How does a helical binder hold on to a surface where charged side chains lie beside small residues and exposed backbone? The target, an HMA domain-containing protein from Verrucomicrobiota, poses this problem. Its site combines acidic groups and a lysine with glycines, an alanine and a pair of cysteines, so a partner has both charge and shape to match.

Target sequence: MKFRSVLFAFALVFSSAPLVQASDDDKPEVPVEVRLAAATKVLKESSEISLVYVKGLVCPSCAIGIRKNLSKMKGVDKKRFRDGIDMNPETQLVTIALKENGKVDYKDLIERVEDAGYDAIEEYKLHDGHLDAHRFKKDASVDVVHHESRK

Starting minibinder, 91 residues: GERERLRKYKIFFRDLLGDFRDVARSLRRIIERQFPDNREFYDLLEELERLIRKFARLLDDPGSTIRDILRQVKRINRVAGRLYLRMKAAQ

This is the structural model for those sequences.
């Protein structure tokens, strides 16, 4: 005798619990390991750049305000990428091409990203083969926070 | 200084408003062409369009603060991003 009841009463649980509420209302994060691997690759392949994690960068046409605003920063090499800016929505990474000896004004960078409606979270650098994350603060000071979970 | 900075911000934001309208128009075309029966996508698009209209009103209101304007831009980006990602996952 073979009666198989595919029981399912989880439709009520499914509709009441998880999918619709929190995770879909927040901007989906790219998994951190994917972003860090991509950052390492970019920094190995490119020089004279600033590489920034921009939270919320998921729609390429929606993010054009980031390019427009960042390309106007002092020290940007507009001959590289598009107007000096590469945006990768699959990794939420923004690459800023720098002129020779160009330096990033981090207060200006953070403000320009925020004016476009996004959050500039941290800059990545490659030091002796190790990826370092430099978390931004609102007062434009650059805190070096290696391994964000450690002091 | 400060008044010139505020005027510069308004110029940037009106340019951004145009970009948002273009995005909404493009997303509508994609939905109509590729997902014509997806009510969720139309609901999100209508929310996006409503937020863009509010952004336009904030830019025209002399009483609006920069903080209010930036908060509205973030809402637009969030809804547009959510719609885009759900459409991409559905293709």
């Amino acid at each position: 005798m073979k009666f198989r009841s595919v029981l399912f009463a989880f439709a009520l649980v499914f509709s009441s619990a998880p999918l619709v509420q929190a995770s879909d209302d927040d901007k989906p994060e790219v998994p951190v390991e994917v972003r860090l691997a991509a950052a390492t690759k970019v920094l190995k392949e490119s020089s004279e750049i600033s590489l920034v994690y921009v939270k919320g960068l998921v729609c390429p046409s929606c993010a054009i305000g980031i390019r427009k605003n960042l390309s106007k920063m002092k020290g940007v090499d507009k001959k590289r990428f598009r107007d000096g800016i590469d945006m990768n929505p699959e990794t939420q990474l923004v690459t800023i091409a720098l002129k020779e000896n160009g330096k990033v004004d981090y207060k200006d960078l953070i403000e320009r990203v925020e004016d476009a409606g996004y959050d500039a979270i941290e800059e990545y650098k490659l030091h002796d083969g190790h990826l370092d994350a430099h978390r931004f603060k609102k007062d434009a000071s650059v805190d070096v926070v290696h391994h964000e979970s450690r002091k | 200084g400060e008044r010139e900075r505020l005027r510069k911000y308004k110029i940037f934001f009106r340019d951004l408003l145009g970009d948002f309208r273009d995005v909404a128009r493009s997303l509508r075309r994609i939905i109509e062409r590729q997902f014509p029966d997806n009510r969720e996508f139309y609901d999100l698009l209508e929310e996006l369009e409503r937020l863009i209209r509010k952004f336009a009103r904030l830019l025209d209101d002399p009483g609006s603060t920069i903080r209010d304007i930036l908060r509205q831009v973030k809402r637009i980006n969030r809804v547009a991003g959510r719609l885009y990602l759900r459409m991409k996952a559905a293709q």

All structures and binding outcomes described here are computed, and none comes from an experiment.

The starting binder meets the target with helices 1 and 3. Along helix 1, binder Y9 and F12 lie against target D115, binder D15 and D19 pair with target K68, and binder V23 rests on target S61 and C62. Helix 3 spans the target's D115 to D119 stretch and reaches its V58, C59, P60 and E90. Each mutant is made from the best design so far, called the incumbent, and compared with it. All changes are in the binder.

## Y9L and A80G

What happens when Y9L in helix 1 is combined with A80G in helix 3?

The mutant is predicted to bind far more tightly. Leucine gives up the tyrosine's hydrogen bond to target E111 but still lies against target D115, and binder R5 gains a salt bridge to that aspartate. Alanine 80 only grazes target C62, while glycine grazes both C59 and C62. Smaller side chains may let the helices settle better, though neither change is tested alone. Both are carried forward in the new incumbent.

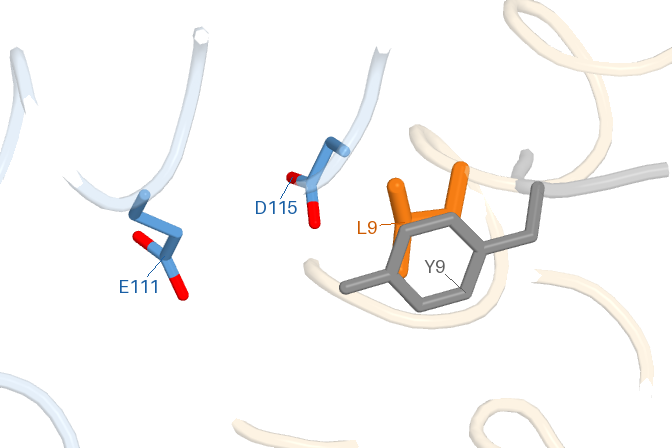
Y9L beside target E111 and D115, with the old side chain gray, the new one orange and target residues blue, as in all close-ups. These views use one predicted model apiece and draw its polar contacts as dashes; the text follows the consensus of the predictions, so the two can differ.

## R5H and D19E

How does helix 1 respond to R5H with D19E?

The calculation strongly disfavors the pair. Binder R5 forms salt bridges with target E111 and D115, whereas histidine, shorter and mostly neutral, hardly reaches them. Glutamate at 19 keeps the aspartate's contacts with target I64 and K68, although the binder shifts on the target. The lost bridges are the likelier cause, but the longer acid may contribute.

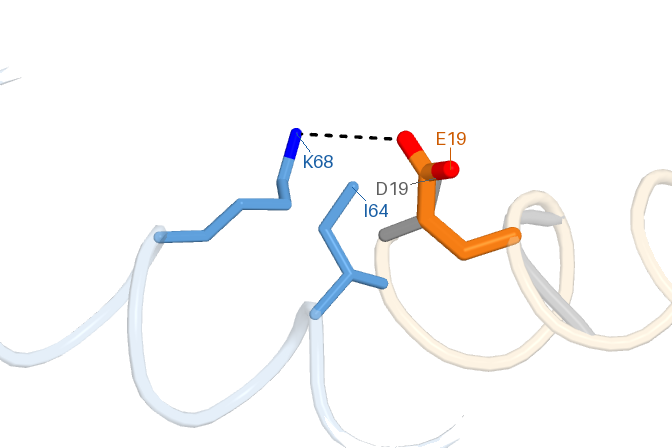
D19E near target I64 and K68, with the old binder laid onto the new pose.

## R5K and F20R

What follows from R5K and F20R, both in helix 1?

Predicted binding is much weaker. Lysine retains the bridges to target E111 and D115 but lacks arginine's packing against E111. Position 20, at the fringe of target C62, now also brushes A116. Elsewhere, binder F12 loses its packing with target D115 and A116, as does binder D19 with target I64. Keeping the charge at position 5 seems insufficient to keep this mutant's helix seated.

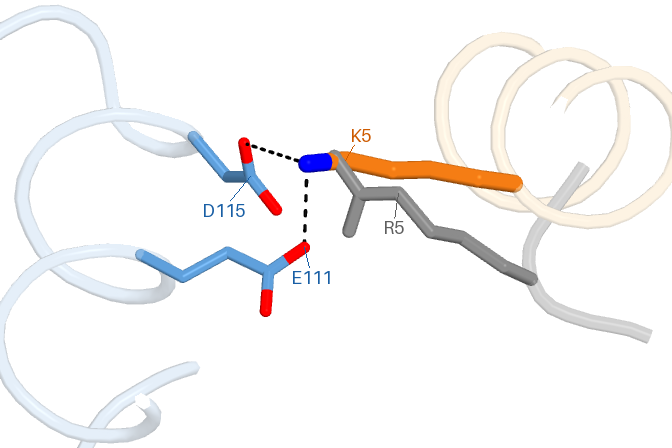
R5K with target E111 and D115.

## N77F and Y84A

Where does the design stand with N77F and Y84A in helix 3?

It is heavily disfavored by the calculation, which finds no reliable bound arrangement. In the incumbent, N77 hydrogen-bonds to target Y118 and the backbone of A116 and G117, while binder Y84 covers target V58, C59 and P60. A phenylalanine side chain cannot make those bonds, and alanine cannot cover that patch, so either loss could be responsible.

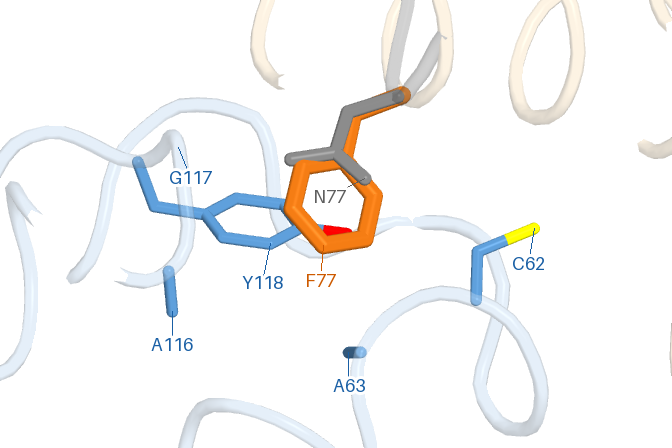
N77F laid onto the incumbent's pose, near target C62, A116, G117 and Y118.

## F20M and K74H

What is the effect of F20M in helix 1 alongside K74H in helix 3?

Together they are predicted to diminish binding greatly, and the mutant cannot be placed with confidence. The incumbent's K74 forms a salt bridge with target D119, which histidine would be poorly suited to maintain. Binder F20 makes only slight contact with target C62, but its ring might support the binder's own fold.

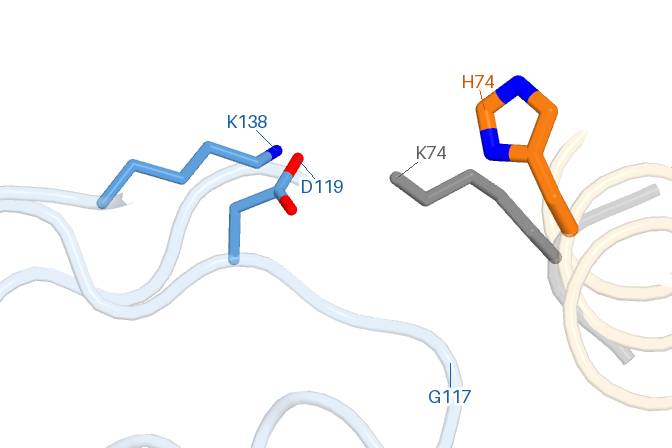
K74H laid onto the incumbent's pose, with target G117, D119 and K138.

## I11R and V73Q

How do two polar substitutions fare, I11R in helix 1 and V73Q in helix 3?

This mutant is predicted to bind far more weakly, and its position on the target is uncertain. Binder I11 has no consistent target contact, and V73 only skims target A116 and G117, so the contacts explain little. Glutamine may be too long or too polar for the space beside that backbone.

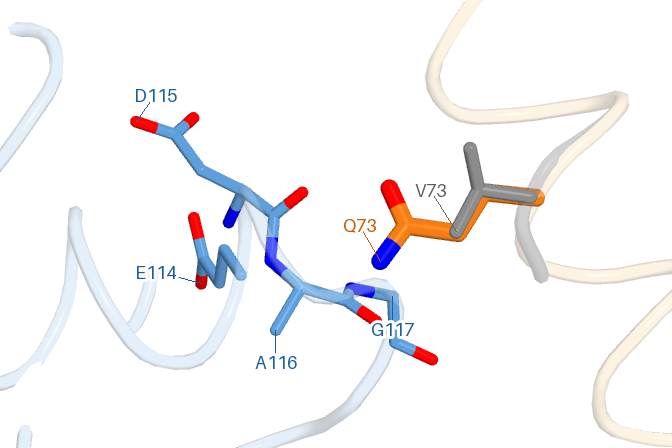
V73Q overlaid on the incumbent's pose, beside target E114 to G117.

## F20L and K74L

What if leucine occupies both 20 and 74, through F20L and K74L?

The calculation disfavors this by a wide margin and gives no dependable complex. Leucine preserves the hydrophobic character of position 20, near target C62, but at 74 it cannot pair with target D119. The result fits a need for that salt bridge, although F20 is replaced here just as it is alongside K74H.

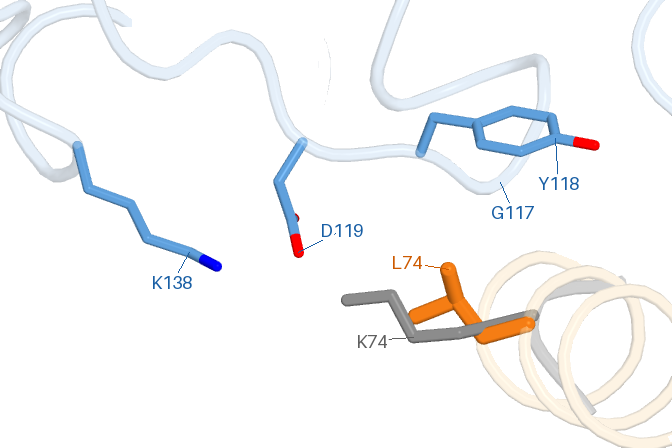
K74L overlaid on the incumbent's pose, with target G117, Y118, D119 and K138.

## N77I and Y84V

How does helix 3 take the branched side chains of N77I and Y84V?

Binding is predicted to fall sharply, with no well-defined placement. Isoleucine is close to asparagine in size but cannot reproduce its hydrogen bonds to target A116, G117 and Y118. Valine offers much less surface than tyrosine to target V58, C59 and P60. Both also branch next to the backbone, which may destabilize the helix.

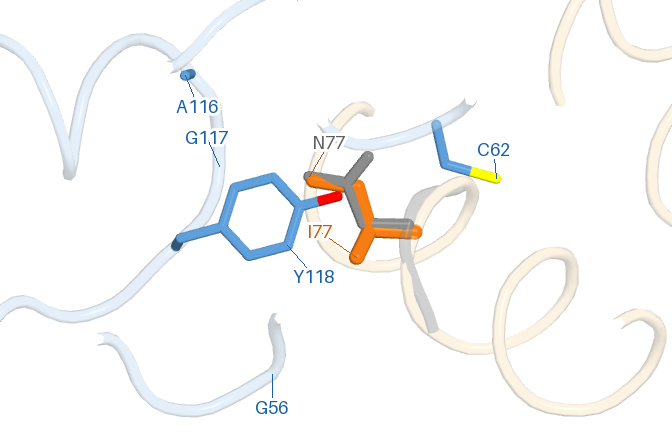
N77I laid onto the incumbent's pose, near target C62, A116, G117 and Y118.

## L16K and G80K

What comes of adding a lysine to each contact helix, with L16K and G80K?

The mutant is strongly disfavored by the calculation. Position 16 loses its light contact with target G65, K80 presses against target C62, and the binder moves. Binder R5 and L70 pick up target E114, and binder F13 meets target A116, but binder F12 loses its packing with target G65, N69 and D115. A long side chain at 80 plausibly props the binder out of place, at a cost the new contacts do not repay.

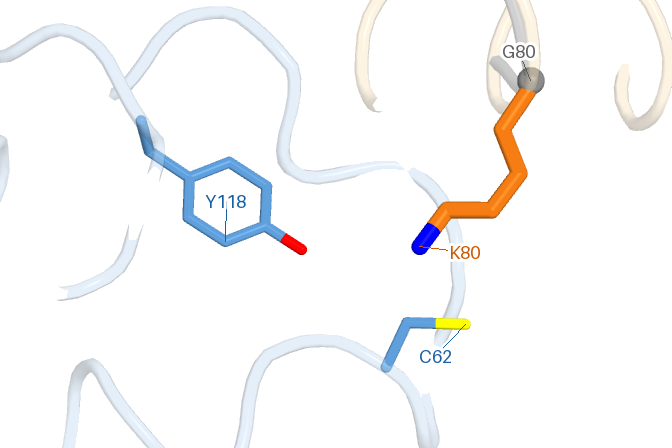
G80K near target C62 and Y118, with the old binder laid onto the new pose.

## V23R and L85R

Do arginines help or hinder, as V23R in helix 1 and L85R in helix 3?

They are predicted to diminish binding severely, leaving no trustworthy model of the complex. Binder V23 normally sits against target S61 and C62, and binder L85 against target V58. These uncharged patches probably suit compact hydrophobic groups better than long, charged ones that are costly to strip of water.

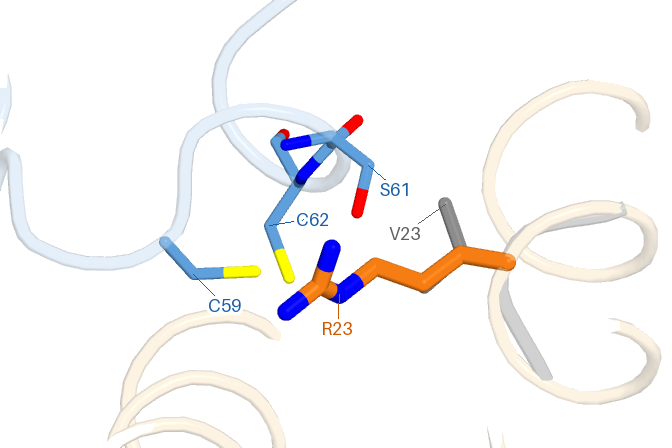
V23R overlaid on the incumbent's pose, with target C59, S61 and C62.

## N77R and L85M

How does N77R with L85M, both in helix 3, compare?

It is predicted to bind much more weakly, and its docking is unresolved. Arginine can donate hydrogen bonds, but is probably too long to fit where asparagine meets target A116, G117 and Y118. Methionine could in principle still cover target V58, making N77R the stronger suspect.

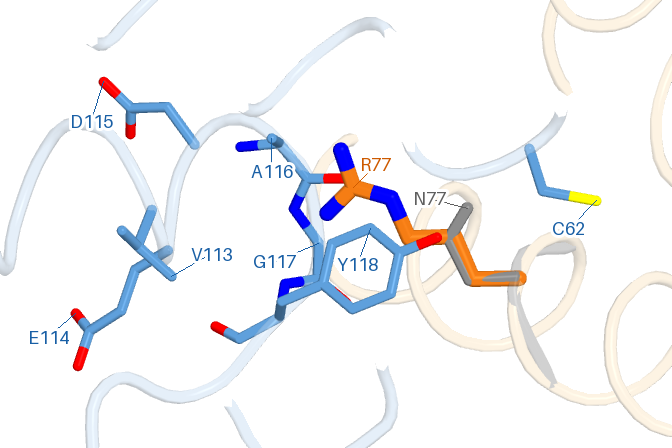
N77R laid onto the incumbent's pose, near target C62 and V113 to Y118.

## D19K and V23F

What do D19K and V23F do, one turn apart on helix 1?

The calculation puts this mutant far behind the incumbent and settles on no clear binding mode. Binder D19 lies against target I64 and pairs with K68, so lysine would replace an attraction with like charges. Phenylalanine may also crowd target S61 and C62, where valine fits.

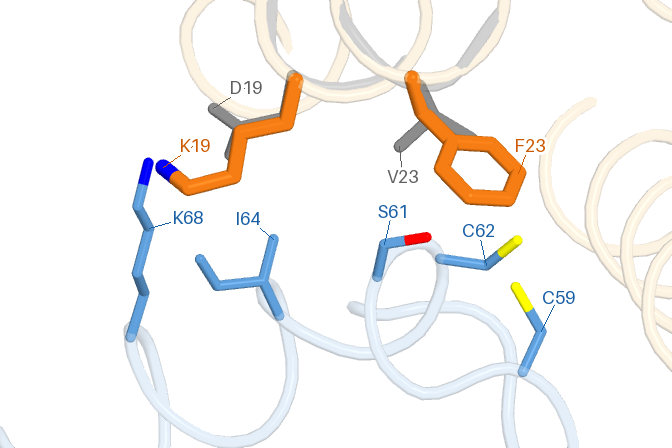
V23F and D19K overlaid on the incumbent's pose, with target C59, S61, C62, I64 and K68.

## Y84F and L85I

What results from Y84F and L85I, neighbors in helix 3?

The pair is predicted to weaken binding greatly. Phenylalanine still contacts target C59 and P60 but loses the tyrosine's packing with V58, while isoleucine keeps leucine's contact with that valine. So small a difference does not fully explain the outcome. The hydroxyl at 84 or the exact shape at 85 may matter.

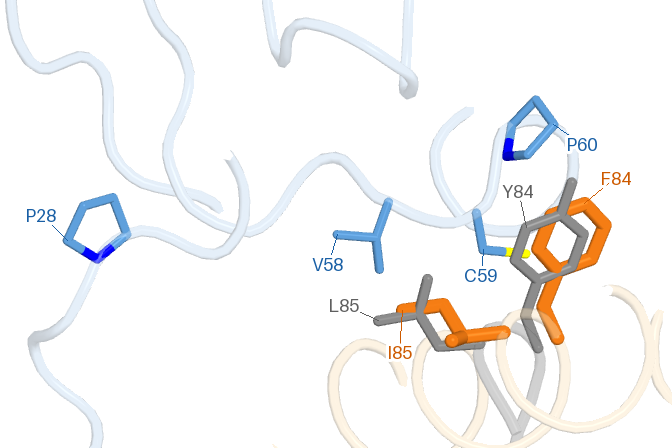
Y84F and L85I with target P28, V58, C59 and P60.

## D19Y and K74T

How does the binder fare with D19Y in helix 1 and K74T in helix 3?

It is predicted to bind far more weakly, with no convincing bound structure. The changes remove the charges that pair with target K68 and D119, respectively. The binder's net charge stays the same, which suggests that the placement of charges matters beyond their sum.

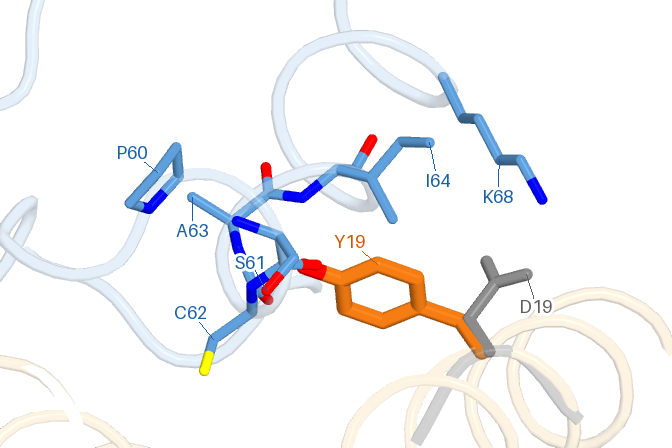
D19Y laid onto the incumbent's pose, near target P60 to I64 and K68.

## L9F and L16V

What happens when two helix 1 leucines change, as L9F and L16V?

The calculation strongly disfavors the mutant and cannot position it reliably. Binder L9 rests against target D115, and L16 lightly meets target G65. An aromatic ring at 9 may fit poorly, in keeping with the earlier gain when tyrosine is replaced. Valine at 16 could equally weaken the helix or its internal packing.

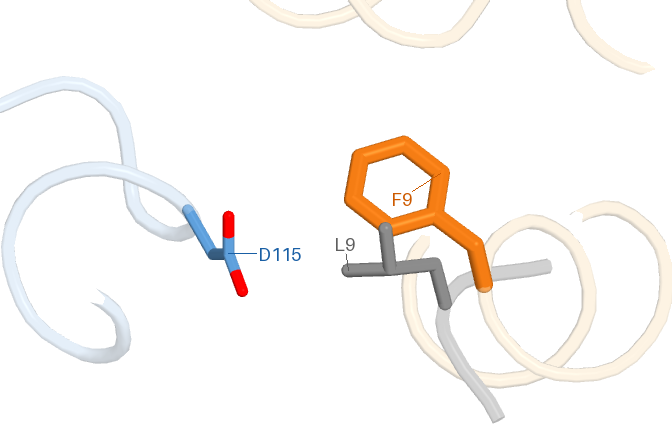
L9F overlaid on the incumbent's pose, beside target D115.

## F13M and L27F

What is the outcome of F13M with L27F, also in helix 1?

The pair is predicted to boost binding. Phenylalanine 13 only brushes target D115, whereas methionine packs against it. Leucine 27 has no regular target contact, but phenylalanine just reaches target C59, S61 and C62. Binder V73 also settles against target G117. A flexible chain at 13 and a larger one at 27 may improve the fit, though their shares cannot be separated. Both changes are carried forward.

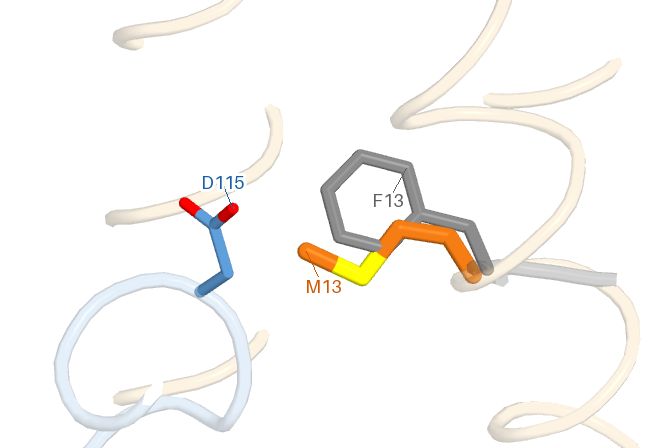
F13M beside target D115.

## What the predictions favor

The best design overall carries Y9L, F13M, L27F and A80G. It is predicted to bind far more tightly than the start, and its interface is modelled with confidence.

Final sequence: GERERLRKLKIFMRDLLGDFRDVARSFRRIIERQFPDNREFYDLLEELERLIRKFARLLDDPGSTIRDILRQVKRINRVGGRLYLRMKAAQ

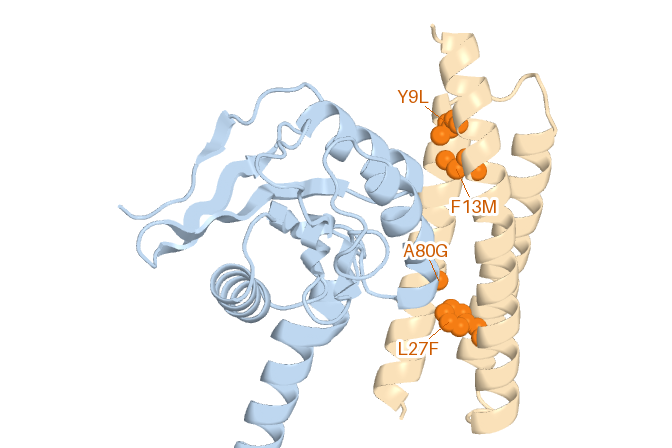
The whole final complex, with the target pale blue, the binder pale orange and side chains that differ from the start shown as orange spheres.

Because every mutant carries a pair of changes, preferences at single positions are inferences. On binder helix 1, the predictions favor arginine at 5 for target E111 and D115, and aspartate at 19 for target K68, which binder D15 also engages. Hydrophobic side chains supply the packing: L9, F12 and M13 around target D115, and compact V23 on target S61 and C62, with F27 at the edge.

On binder helix 3, they favor lysine at 74 for target D119, asparagine at 77 for the target's A116 to Y118 stretch, and glycine at 80 beside the cysteines. Binder Y84 covers target V58 to P60, helped at V58 by binder L85. Binder R82 and K88 add modelled salt bridges to target D24 and E90, though neither is varied.

The predictions disfavor mutants that remove the charge pairs at 5, 19 or 74, replace N77 or Y84, or put long, charged side chains at 20, 23 or 80, near the cysteines. They favor keeping the salt bridges and the hydrogen bonds of N77 while adjusting the size of the nonpolar residues around them.